Scientist: How does an antibody grip a site made mostly of loops, where oily side chains sit among polar groups and charges that water already satisfies? That is the problem posed by large ribosomal subunit protein mL53 from Oomycota.

The target sequence, possibly a single domain, is: MAARDVIRFLKKAEISFSSFDSRATGACEFYRQLNATKTKKVNPKCEVVYNVAVHGKSDPLIKLTFINDKQEKYHVPGRDVRDIFNDIEYHCSQIESDLEAQGKSMD

The starting antibody Fv is: VH: EVQLVQSGAEVKKPGASVKVSCKASGYTFTGYAIHWVRQAPGQGLEWIGGISLLLDMTVYRRKFQGRVTMTADTSTSTVYMELSSLRSEDTAVYYCARQVPSGYFDVWGQGTLVTVSS VL: DVQVTQSPSSLSASVGDRVTITCRSSQSIQYDDVTNLLSWYLHKPGKAPQLLIYEASNRASGVPDRFSGSGSGTDFTLTISSLQPEDFATYYCMQYYNFPITFGQGTKVEIK

Structure prediction before any mutation:
Amino acid sequence: MAARDVIRFLKKAEISFSSFDSRATGACEFYRQLNATKTKKVNPKCEVVYNVAVHGKSDPLIKLTFINDKQEKYHVPGRDVRDIFNDIEYHCSQIESDLEAQGKSMD
Amino acid sequence: EVQLVQSGAEVKKPGASVKVSCKASGYTFTGYAIHWVRQAPGQGLEWIGGISLLLDMTVYRRKFQGRVTMTADTSTSTVYMELSSLRSEDTAVYYCARQVPSGYFDVWGQGTLVTVSS
Amino acid sequence: DVQVTQSPSSLSASVGDRVTITCRSSQSIQYDDVTNLLSWYLHKPGKAPQLLIYEASNRASGVPDRFSGSGSGTDFTLTISSLQPEDFATYYCMQYYNFPITFGQGTKVEIK
């Protein structure tokens, strides 16, 4: 849901979309929220990158590297930003559960 | 006919700002992006940045970040580029160019000479 | 950043000559098997730049057949098969694979 919650689980977020793709509104908003100053302060080590697809031939794509080094790709044409965050939070939940099983916390 | 018509030449002093306009006609304004490219005397072409009207998003070359602002007025089909804290090396002809969805520039404005002199 | 470098920086030629200009990018700008994100522009003093070639090899509308583009990956060529008086100009390649968009330094084609 909130970009501040998600960024805690990330080493890198690479967001790619064409500025000509009307289906990219969600990806664009995801980038804006993750790149916001308040969000970046939560995890200054997370690299947030807008990879410019200067061409409109590819679907909007979010590629994440999590703190456990797992990489996930989310193809998000026409996806609302809330739904994008919900999908990512599912993977964040798994990481948090794994840490708790090891007696660790995100802090 | 697709046209980009720019505002006229400007003479500015160091430290001032300049705002150049680029009026588009002959196409669906919001279906394309507008970029700005300059050429200083004796130099090649240098990309400054661009604005996507569909996503309301700007991208600037790093050296201009903090000094350049690009805006659009969809009611007049006009894009503006404002460059602040002008220096003598900002003397150049400034072009606007239409970016097609495939990414290249297909139509260019006639250019606007900006002269920065003390 | 992707840099593009042109060669030569200038050349002298006569009407009717075949002219070749090369552009080399610092990394591949090939998007897929057939698509390379490089364009070529013609520029004369006091005029707007004019698109000649897009996607490395496609001639823009209204551009004469004597202009052709080729290459892939990192190495690209603009060819003018028979130089005409109106072709004396500066030519630029531009990569549009990633931001920042970058131009070659230009190739000035002068009358011999």
């Amino acid at each position: 849901m909130a970009a501040r919650d998600v960024i805690r689980f990330l080493k890198k977020a690479e967001i790619s979309f064409s500025s000509f793709d009307s289906r990219a509104t969600g990806a664009c908003e995801f980038y804006r929220q993750l790149n916001a100053t308040k969000t970046k302060k939560v995890n200054p080590k997370c690299e947030v990158v807008y990879n410019v697809a200067v061409h409109g031939k590819s679907d909007p794509l979010i590629k994440l590297t999590f703190i456990n080094d797992k990489q996930e790709k989310y193809h998000v044409p026409g996806r609302d930003v809330r739904d994008i965050f919900n999908d990512i939070e599912y993977h964040c939940s798994q990481i948090e559960s794994d840490l708790e099983a090891q007696g660790k916390s995100m802090d | 006919e697709v046209q980009l018509v720019q505002s006229g030449a400007e003479v500015k002093k160091p430290g001032a700002s300049v705002k150049v306009s680029c009026k588009a006609s002959g196409y669906t304004f919001t279906g394309y992006a507008i970029h700005w490219v300059r050429q200083a005397p004796g130099q090649g072409l240098e990309w400054i940045g661009g604005i996507s009207l569909l996503l309301d998003m700007t991208v600037y070359r790093r050296k201009f970040q903090g000094r350049v602002t690009m805006t659009a007025d969809t009611s007049t089909s006009t894009v503006y580029m404002e460059l602040s804290s002008l220096r003598s090396e900002d003397t150049a002809v400034y072009y606007c160019a239409r970016q097609v969805p495939s990414g290249y520039f297909d139509v260019w404005g006639q250019g606007t000479l900006v002269t920065v002199s003390s | 950043d992707v840099q593009v470098t042109q060669s030569p920086s200038s050349l002298s030629a006569s009407v009717g000559d075949r002219v070749t200009i090369t552009c080399r990018s610092s990394q591949s700008i090939q998007y897929d098997d057939v698509t390379n994100l490089l364009s070529w522009y013609l520029h004369k003093p006091g005029k707007a730049p004019q698109l000649l070639i897009y996607e490395a090899s496609n001639r823009a509308s209204g551009v004469p057949d004597r202009f052709s583009g080729s290459g892939s990956g990192t190495d690209f060529t603009l060819t003018i098969s028979s130089l005409q008086p109106e072709d004396f100009a500066t030519y630029y390649c531009m990569q549009y694979y990633n931001f920042p968009i970058t131009f070659g330094q230009g190739t000035k084609v002068e009358i011999k």

Colleague: It has to cover the oily parts without stranding the polar ones. However plausible, all the structures and binding effects we discuss are computed, not measured. Numbering is sequential along each chain; antibody residues carry VH or VL, and the rest are the target's.

Scientist: What does VH Leu54Ala + VH Gln99His + VL Asn98Val do?

Colleague: It is predicted to stabilize the complex and becomes the incumbent, the design we build on. The starting Fv cannot be placed reliably on the target. Now VH His99, in CDR-H3, lies against Phe20 and Val54, VL Val98 grazes Val54, and VH Ala54 makes no lasting contact. Covering those hydrophobic residues may help, but no single mutation can take the credit.

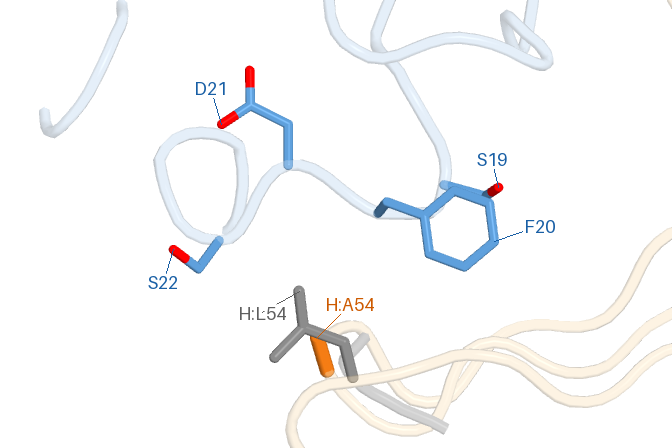
VH Leu54Ala near Ser19, Phe20, Asp21 and Ser22, with the old side chain gray, the new one orange and target residues blue. Throughout, dashed lines are the polar contacts of just the one model drawn; some don't hold up in repeat predictions, and the text doesn't count them.

Scientist: And VH Asp56Gly + VH Val100Glu + VL Ile29Val?

Colleague: That is expected to hurt, so the incumbent stays. The backbone hydrogen bond from VH Asp56 to Arg32 dwindles to a faint touch, VH position 100 loses its slight contact with Phe20, and VL position 29 stays off the target. Contacts gained elsewhere with Phe20 and Thr25 apparently do not compensate.

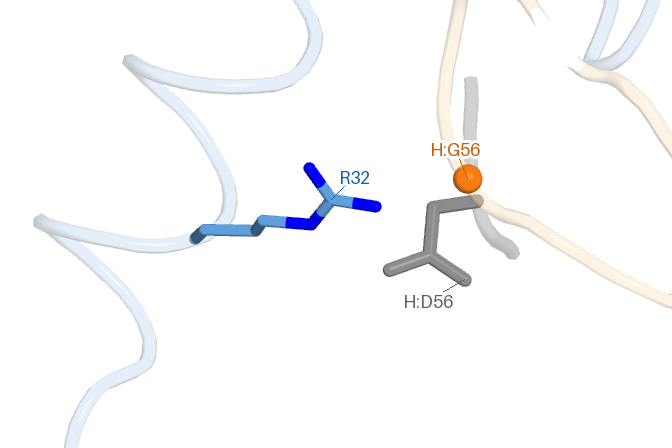
VH Asp56Gly beside target Arg32.

Scientist: What about VH Pro101His + VL Ile29Val + VL Phe99Ala?

Colleague: The calculation favors it, and all three mutations carry forward. VH His101 keeps proline's backbone hydrogen bond with Gly56, adds another and rests against that residue. VL Phe99 covers Val52, Ala53 and Val54, whereas alanine only brushes Val54. Meanwhile VH His35 and VH Ser52 meet Phe20, and VH Ala54 meets Ser22. Removing the bulky ring may let VH settle closer.

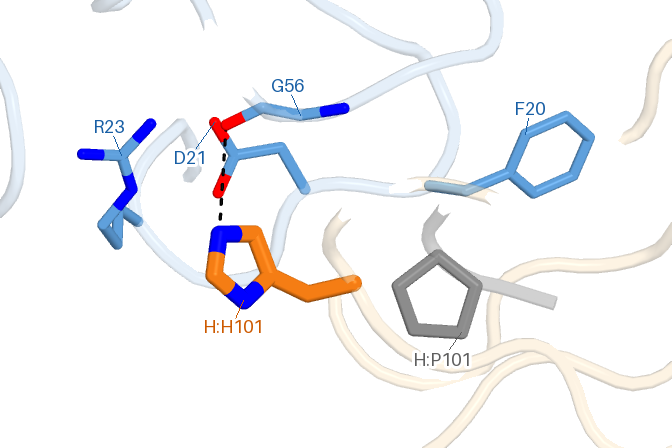
VH Pro101His with target Phe20, Asp21, Arg23 and Gly56.

Scientist: Suppose the candidate is VH His101Pro + VL Val98Asn + VL Ala99Phe.

Colleague: It is strongly disfavored. VH Pro101 retains only the backbone bond with Gly56, and VL position 98 still just skims Val54. The restored VL phenylalanine reaches Phe20, Val52 and Val54, but VH Leu55 loses Cys28 and VH Val59 loses Phe20. Extra contact from CDR-L3 may come at the expense of CDR-H2.

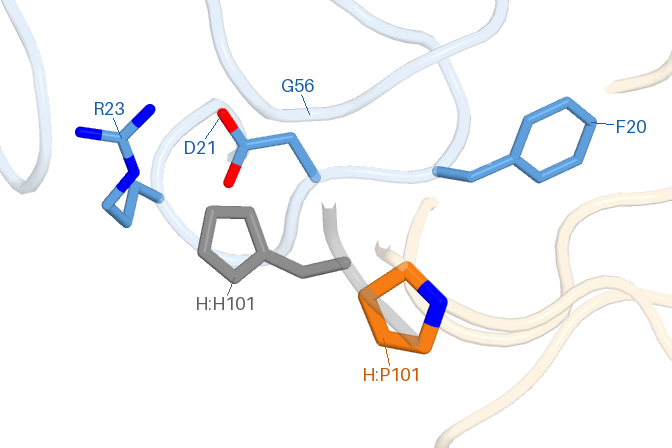
VH His101Pro with target Phe20, Asp21, Arg23 and Gly56.

Scientist: How does VH Gly31Asp fare alone?

Colleague: Predicted stability is essentially unchanged, and glycine stays. Neither residue at this CDR-H1 position holds a steady contact, so the new charge presumably faces water.

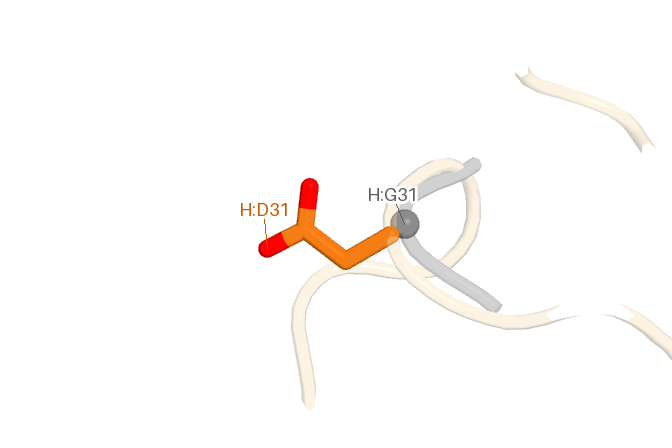
VH Gly31Asp, with no target residue close enough to draw.

Scientist: And VH Ser52Asp + VL Tyr31Arg + VL Glu55Ser?

Colleague: This is predicted to destabilize the complex severely, leaving no dependable binding arrangement. In the incumbent, VH Ser52 touches Phe20 and hydrogen-bonds to the Ser19 backbone, VL Tyr31 lies along His55, Lys57 and Ser58, and VL Glu55 forms a salt bridge with Lys57. Taking away that lysine's partner while adding a positive charge nearby is probably costly, as is a carboxylate beside Phe20.

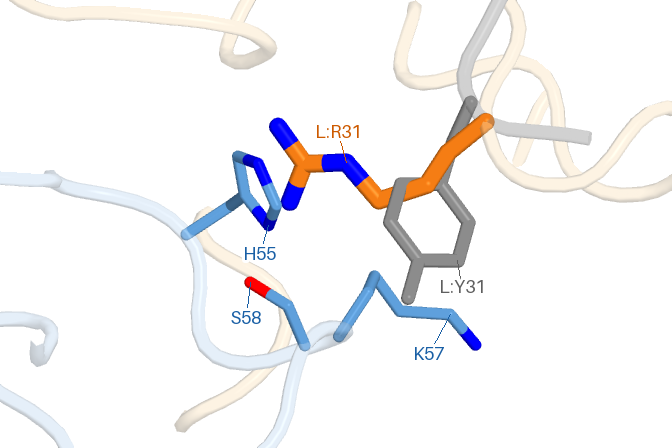
VL Tyr31Arg laid onto the earlier design's pose, near target His55, Lys57 and Ser58.

Scientist: What comes of VH Ala33Pro + VH Ile51Val + VH His101Gly?

Colleague: The calculation is about indifferent, so the incumbent remains. VH position 33 still rests on Phe20, and VH position 51 still grazes it. VH Gly101 gives up the Gly56 contacts, while VL Thr35 gains Lys57. The histidine's bonds therefore look dispensable, at least in this combination.

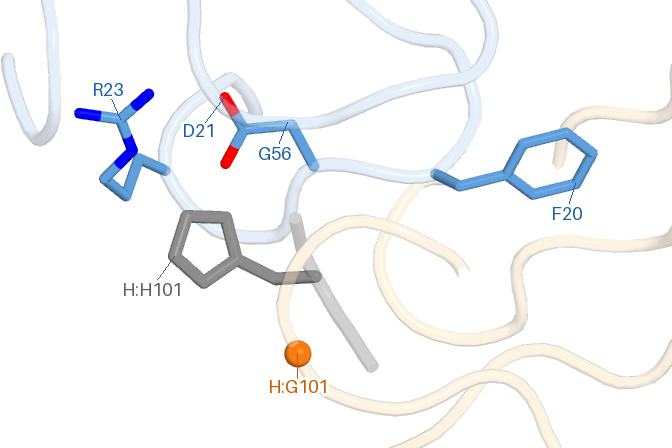
VH His101Gly with target Phe20, Asp21, Arg23 and Gly56.

Scientist: What does VH Leu55Tyr do?

Colleague: It is expected to hurt badly. This CDR-H2 leucine nestles among Phe17, Ser19, Ala24, Thr25 and Cys28. Tyrosine keeps most of that, plus the backbone bond to Arg32, and adds a hydrogen bond to the Asp21 backbone, but it loses Phe17. VH Ala54, VH Met57 and VH Val59 also lose contacts, suggesting that the larger ring disturbs the loop's fit.

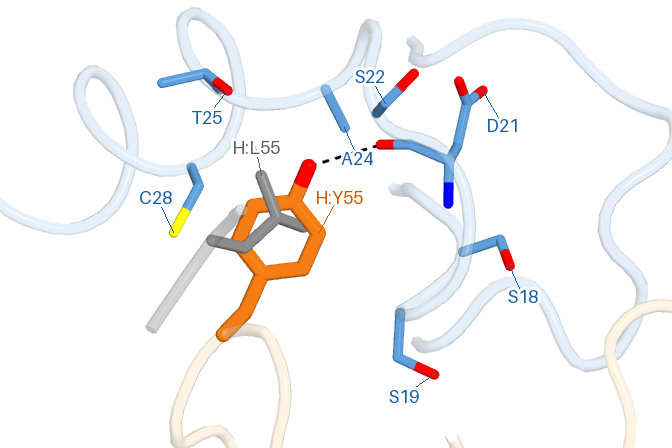
VH Leu55Tyr among target Ser19, Asp21, Ala24, Thr25 and Cys28.

Scientist: Consider VH His101Tyr + VL Val98Glu + VL Ala99Phe.

Colleague: The calculation heavily disfavors it and finds no convincing placement. The mutations replace the histidine at Gly56 and put charge and bulk where small side chains brush Val54. Crowding is plausible, though the individual effects cannot be separated.

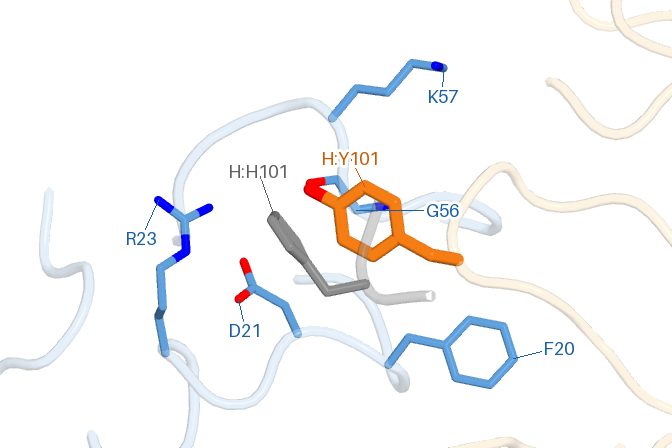
VH His101Tyr with target Phe20, Arg23, Gly56 and Lys57.

Scientist: And VH Gly50Leu + VH Ile51Pro + VH Gly103Phe?

Colleague: A large destabilization is predicted, with the binding geometry unresolved. In the incumbent, VH Gly50 and VH Ile51 lightly touch Phe20, and VH Gly103 skims Val54 and His55. Those glycines may leave little room for side chains, and proline could distort the strand entering CDR-H2.

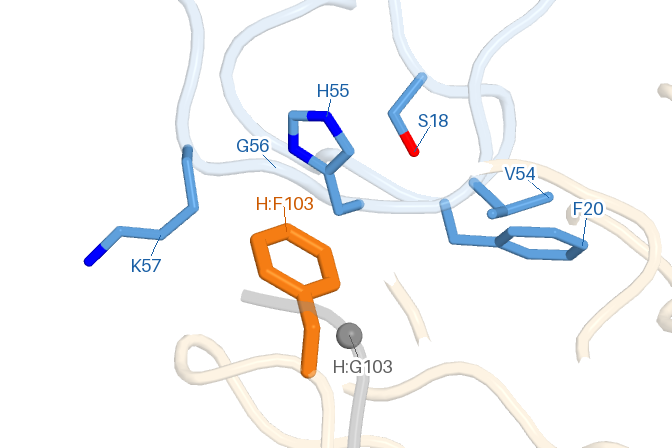
VH Gly103Phe laid onto the earlier design's pose, near target Phe20, Val54 and His55.

Scientist: What about VH Leu53Pro?

Colleague: It is expected to help, and it joins the incumbent. Neither residue has a steady target contact, so the effect seems indirect, perhaps through proline restricting the shape of CDR-H2. VH Gly31 gains a backbone hydrogen bond to Ser22, VL Thr35 meets Lys57, and VL Ala99 settles onto Val54. In exchange, VH Ser52 loses its bond to Ser19, and VL Leu37 leaves Lys57.

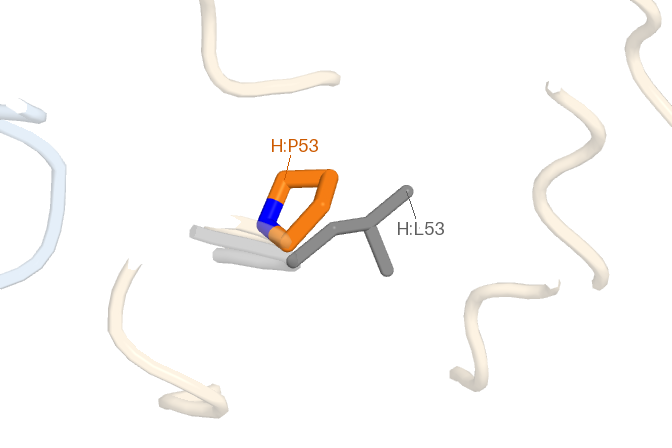
VH Leu53Pro, with no target residue near enough to show.

Scientist: How about VH His35Val + VH Ser52Trp + VH Asp56Gln?

Colleague: That candidate is strongly disfavored and cannot be positioned with confidence. VH His35 and VH Ser52 both border Phe20, so shrinking one and greatly enlarging the other probably spoils the space for its ring. Whether the backbone bond from VH position 56 to Arg32 survives is unknown.

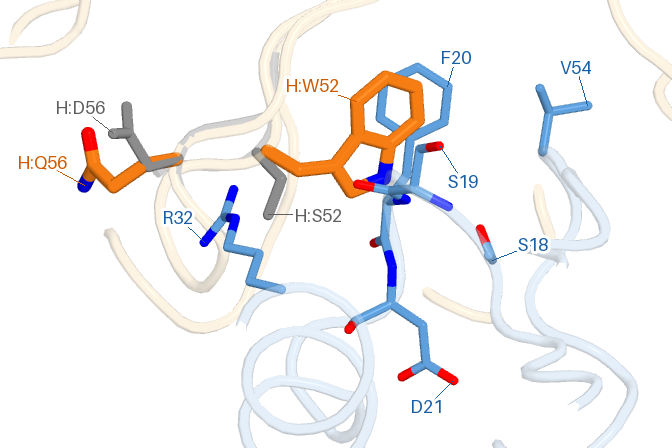
VH Ser52Trp + VH Asp56Gln laid onto the earlier design's pose, near target Ser19, Phe20 and Arg32.

Scientist: And VH Ser52Asn + VH Val59Thr + VL Leu37Glu?

Colleague: It is predicted to destabilize the complex greatly. Both VH positions keep Phe20 and even add hydrogen bonds, asparagine to the Ser19 and Phe20 backbone and threonine to Ser19. But VL Leu37's packing against His55 gives way to glancing contacts with His55, Gly56 and Lys57, and VL Ala99 loses Val54. The new bonds may not repay the cost of stripping water from these polar groups.

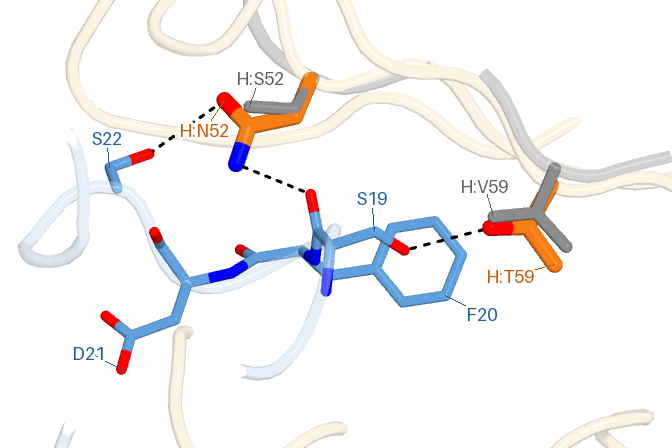
VH Ser52Asn + VH Val59Thr with target Ser19, Phe20, Asp21 and Ser22.

Scientist: What happens with VH His99Glu alone?

Colleague: It is expected to hurt a great deal. Histidine sits against Phe20, whereas glutamate hardly reaches Phe20 or Val54, and VL Ala99 loses Val54. A negative charge between hydrophobic residues is the likely problem.

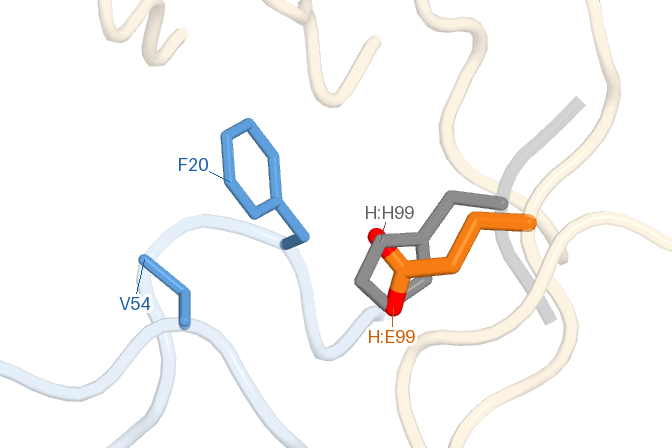
VH His99Glu with target Phe20 and Val54.

Scientist: Take VH Gly50Tyr + VH Asp56Asn + VL Tyr31Trp.

Colleague: The calculation disfavors it by a wide margin, and the Fv shifts on the target. VH Tyr50 reaches Ser19 and hydrogen-bonds to target Tyr50, but VH Asn56 loses Arg32, and VL Trp31 keeps only His55. Phe20 gains VH His101 while parting from VH Ala33 and VH His35, as though the new tyrosine displaces it.

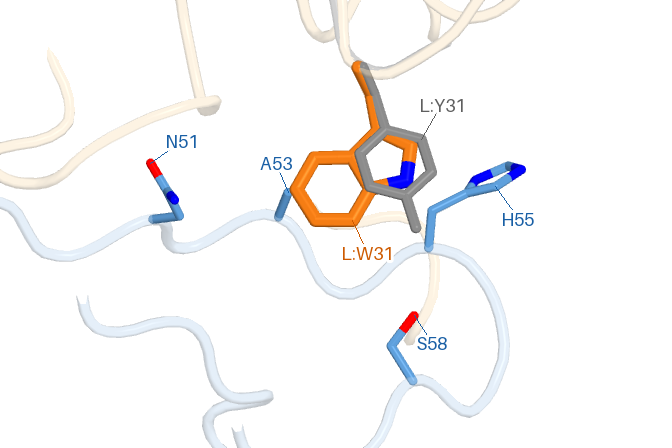
VL Tyr31Trp, with the old binder laid onto the new pose, near target Asn51, Ala53, His55 and Ser58.

Scientist: What of VH Gly50Ser + VH Ile51Thr + VH Leu55Tyr?

Colleague: Marked destabilization is predicted, with no trustworthy model of the complex. Two positions at the edge of Phe20 become polar, and the leucine against Phe17 is replaced. VH Leu55Tyr is already disfavored alone, so it probably contributes.

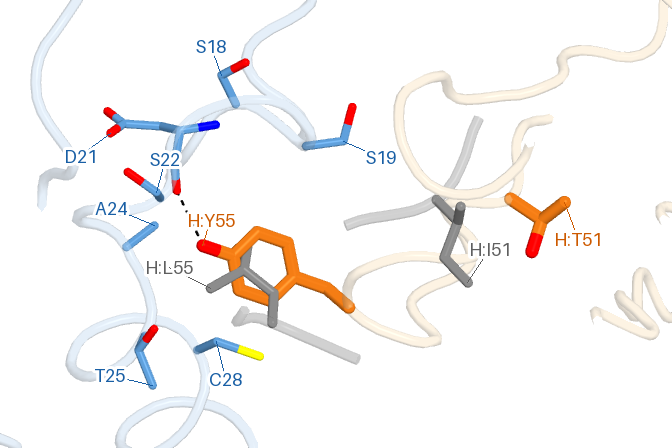
VH Leu55Tyr + VH Ile51Thr with target Ser19, Ala24, Thr25 and Cys28.

Scientist: And VH His99Met?

Colleague: It comes out roughly neutral in the calculation, so histidine stays. Methionine also rests against Phe20, while VL Leu37 gains Lys57 and VL Ala99 loses Val54. That same loss accompanies glutamate, which suggests glutamate's penalty comes instead from its charge or poorer packing.

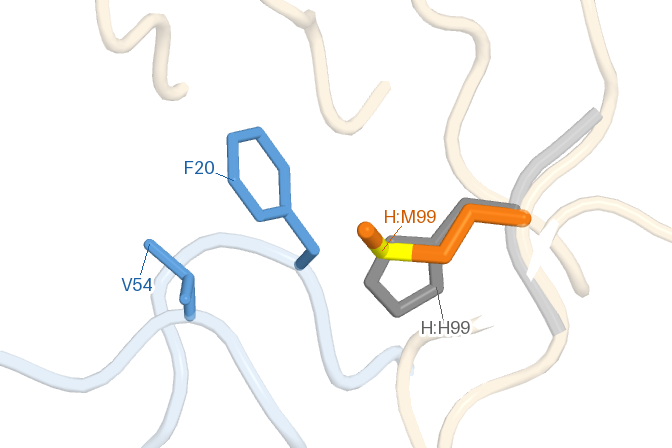
VH His99Met with target Phe20 and Val54.

Scientist: How does VH Ala54Gly + VH Asp56Met + VH His99Glu fare?

Colleague: It is expected to hurt severely. VH Gly54 loses Ser22, while VH Met56 keeps the backbone bond to Arg32. Other contacts with Ser22 and Val54 disappear, although VL Tyr31 gains a bond to Ser58. Here VH Glu99 does lie against Phe20, so contact alone may not make the charge acceptable, though the other mutations could share the blame.

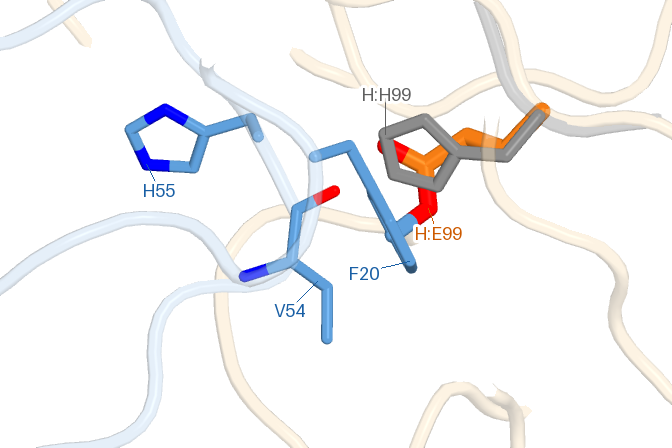
VH His99Glu, with the old binder laid onto the new pose, near target Phe20, Val54 and His55.

Scientist: Which design is best overall?

Colleague: The incumbent carrying VH Leu53Pro + VH Leu54Ala + VH Gln99His + VH Pro101His + VL Ile29Val + VL Asn98Val + VL Phe99Ala. The calculation strongly favors it over the start, with moderate confidence in its interface.

Its sequence is: VH: EVQLVQSGAEVKKPGASVKVSCKASGYTFTGYAIHWVRQAPGQGLEWIGGISPALDMTVYRRKFQGRVTMTADTSTSTVYMELSSLRSEDTAVYYCARHVHSGYFDVWGQGTLVTVSS VL: DVQVTQSPSSLSASVGDRVTITCRSSQSVQYDDVTNLLSWYLHKPGKAPQLLIYEASNRASGVPDRFSGSGSGTDFTLTISSLQPEDFATYYCMQYYVAPITFGQGTKVEIK

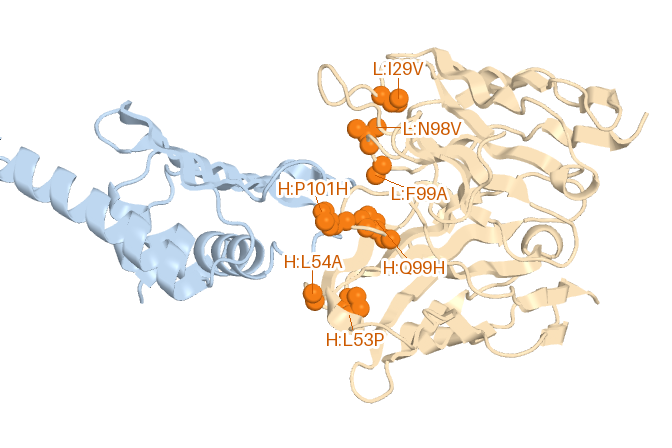
The whole final complex, with the target pale blue, the binder pale orange and side chains that differ from the start as orange spheres.

Scientist: So what does this target want from a binder?

Colleague: The predictions favor a snug, uncharged enclosure for Phe20, built from VH Ala33, VH His35, VH Ser52, VH Val59 and histidine or methionine at VH position 99. Beside it, aliphatic VH Leu55 and VH Met57 cover Phe17 and Ser19, with VH Pro53 apparently supporting the loop. Backbone bonds from VH Gly31 and VH Asp56 reach Ser22 and Arg32.

Along the target's other loop, they favor small VL Ala99 at Val54, VL Tyr31 and VL Leu37 against His55, and acidic VL Glu55 paired with Lys57. VH His101 bonds to Gly56 but looks replaceable.

The clearest things to avoid are glutamate at VH position 99 and tyrosine at VH position 55. Combined mutations also argue, less directly, against enlarging VH Gly50, VH Ser52, VH Gly103 or VL Ala99, and against removing the salt bridge. Here the predictions favor preserving a close fit over adding bulk or hydrogen bonds.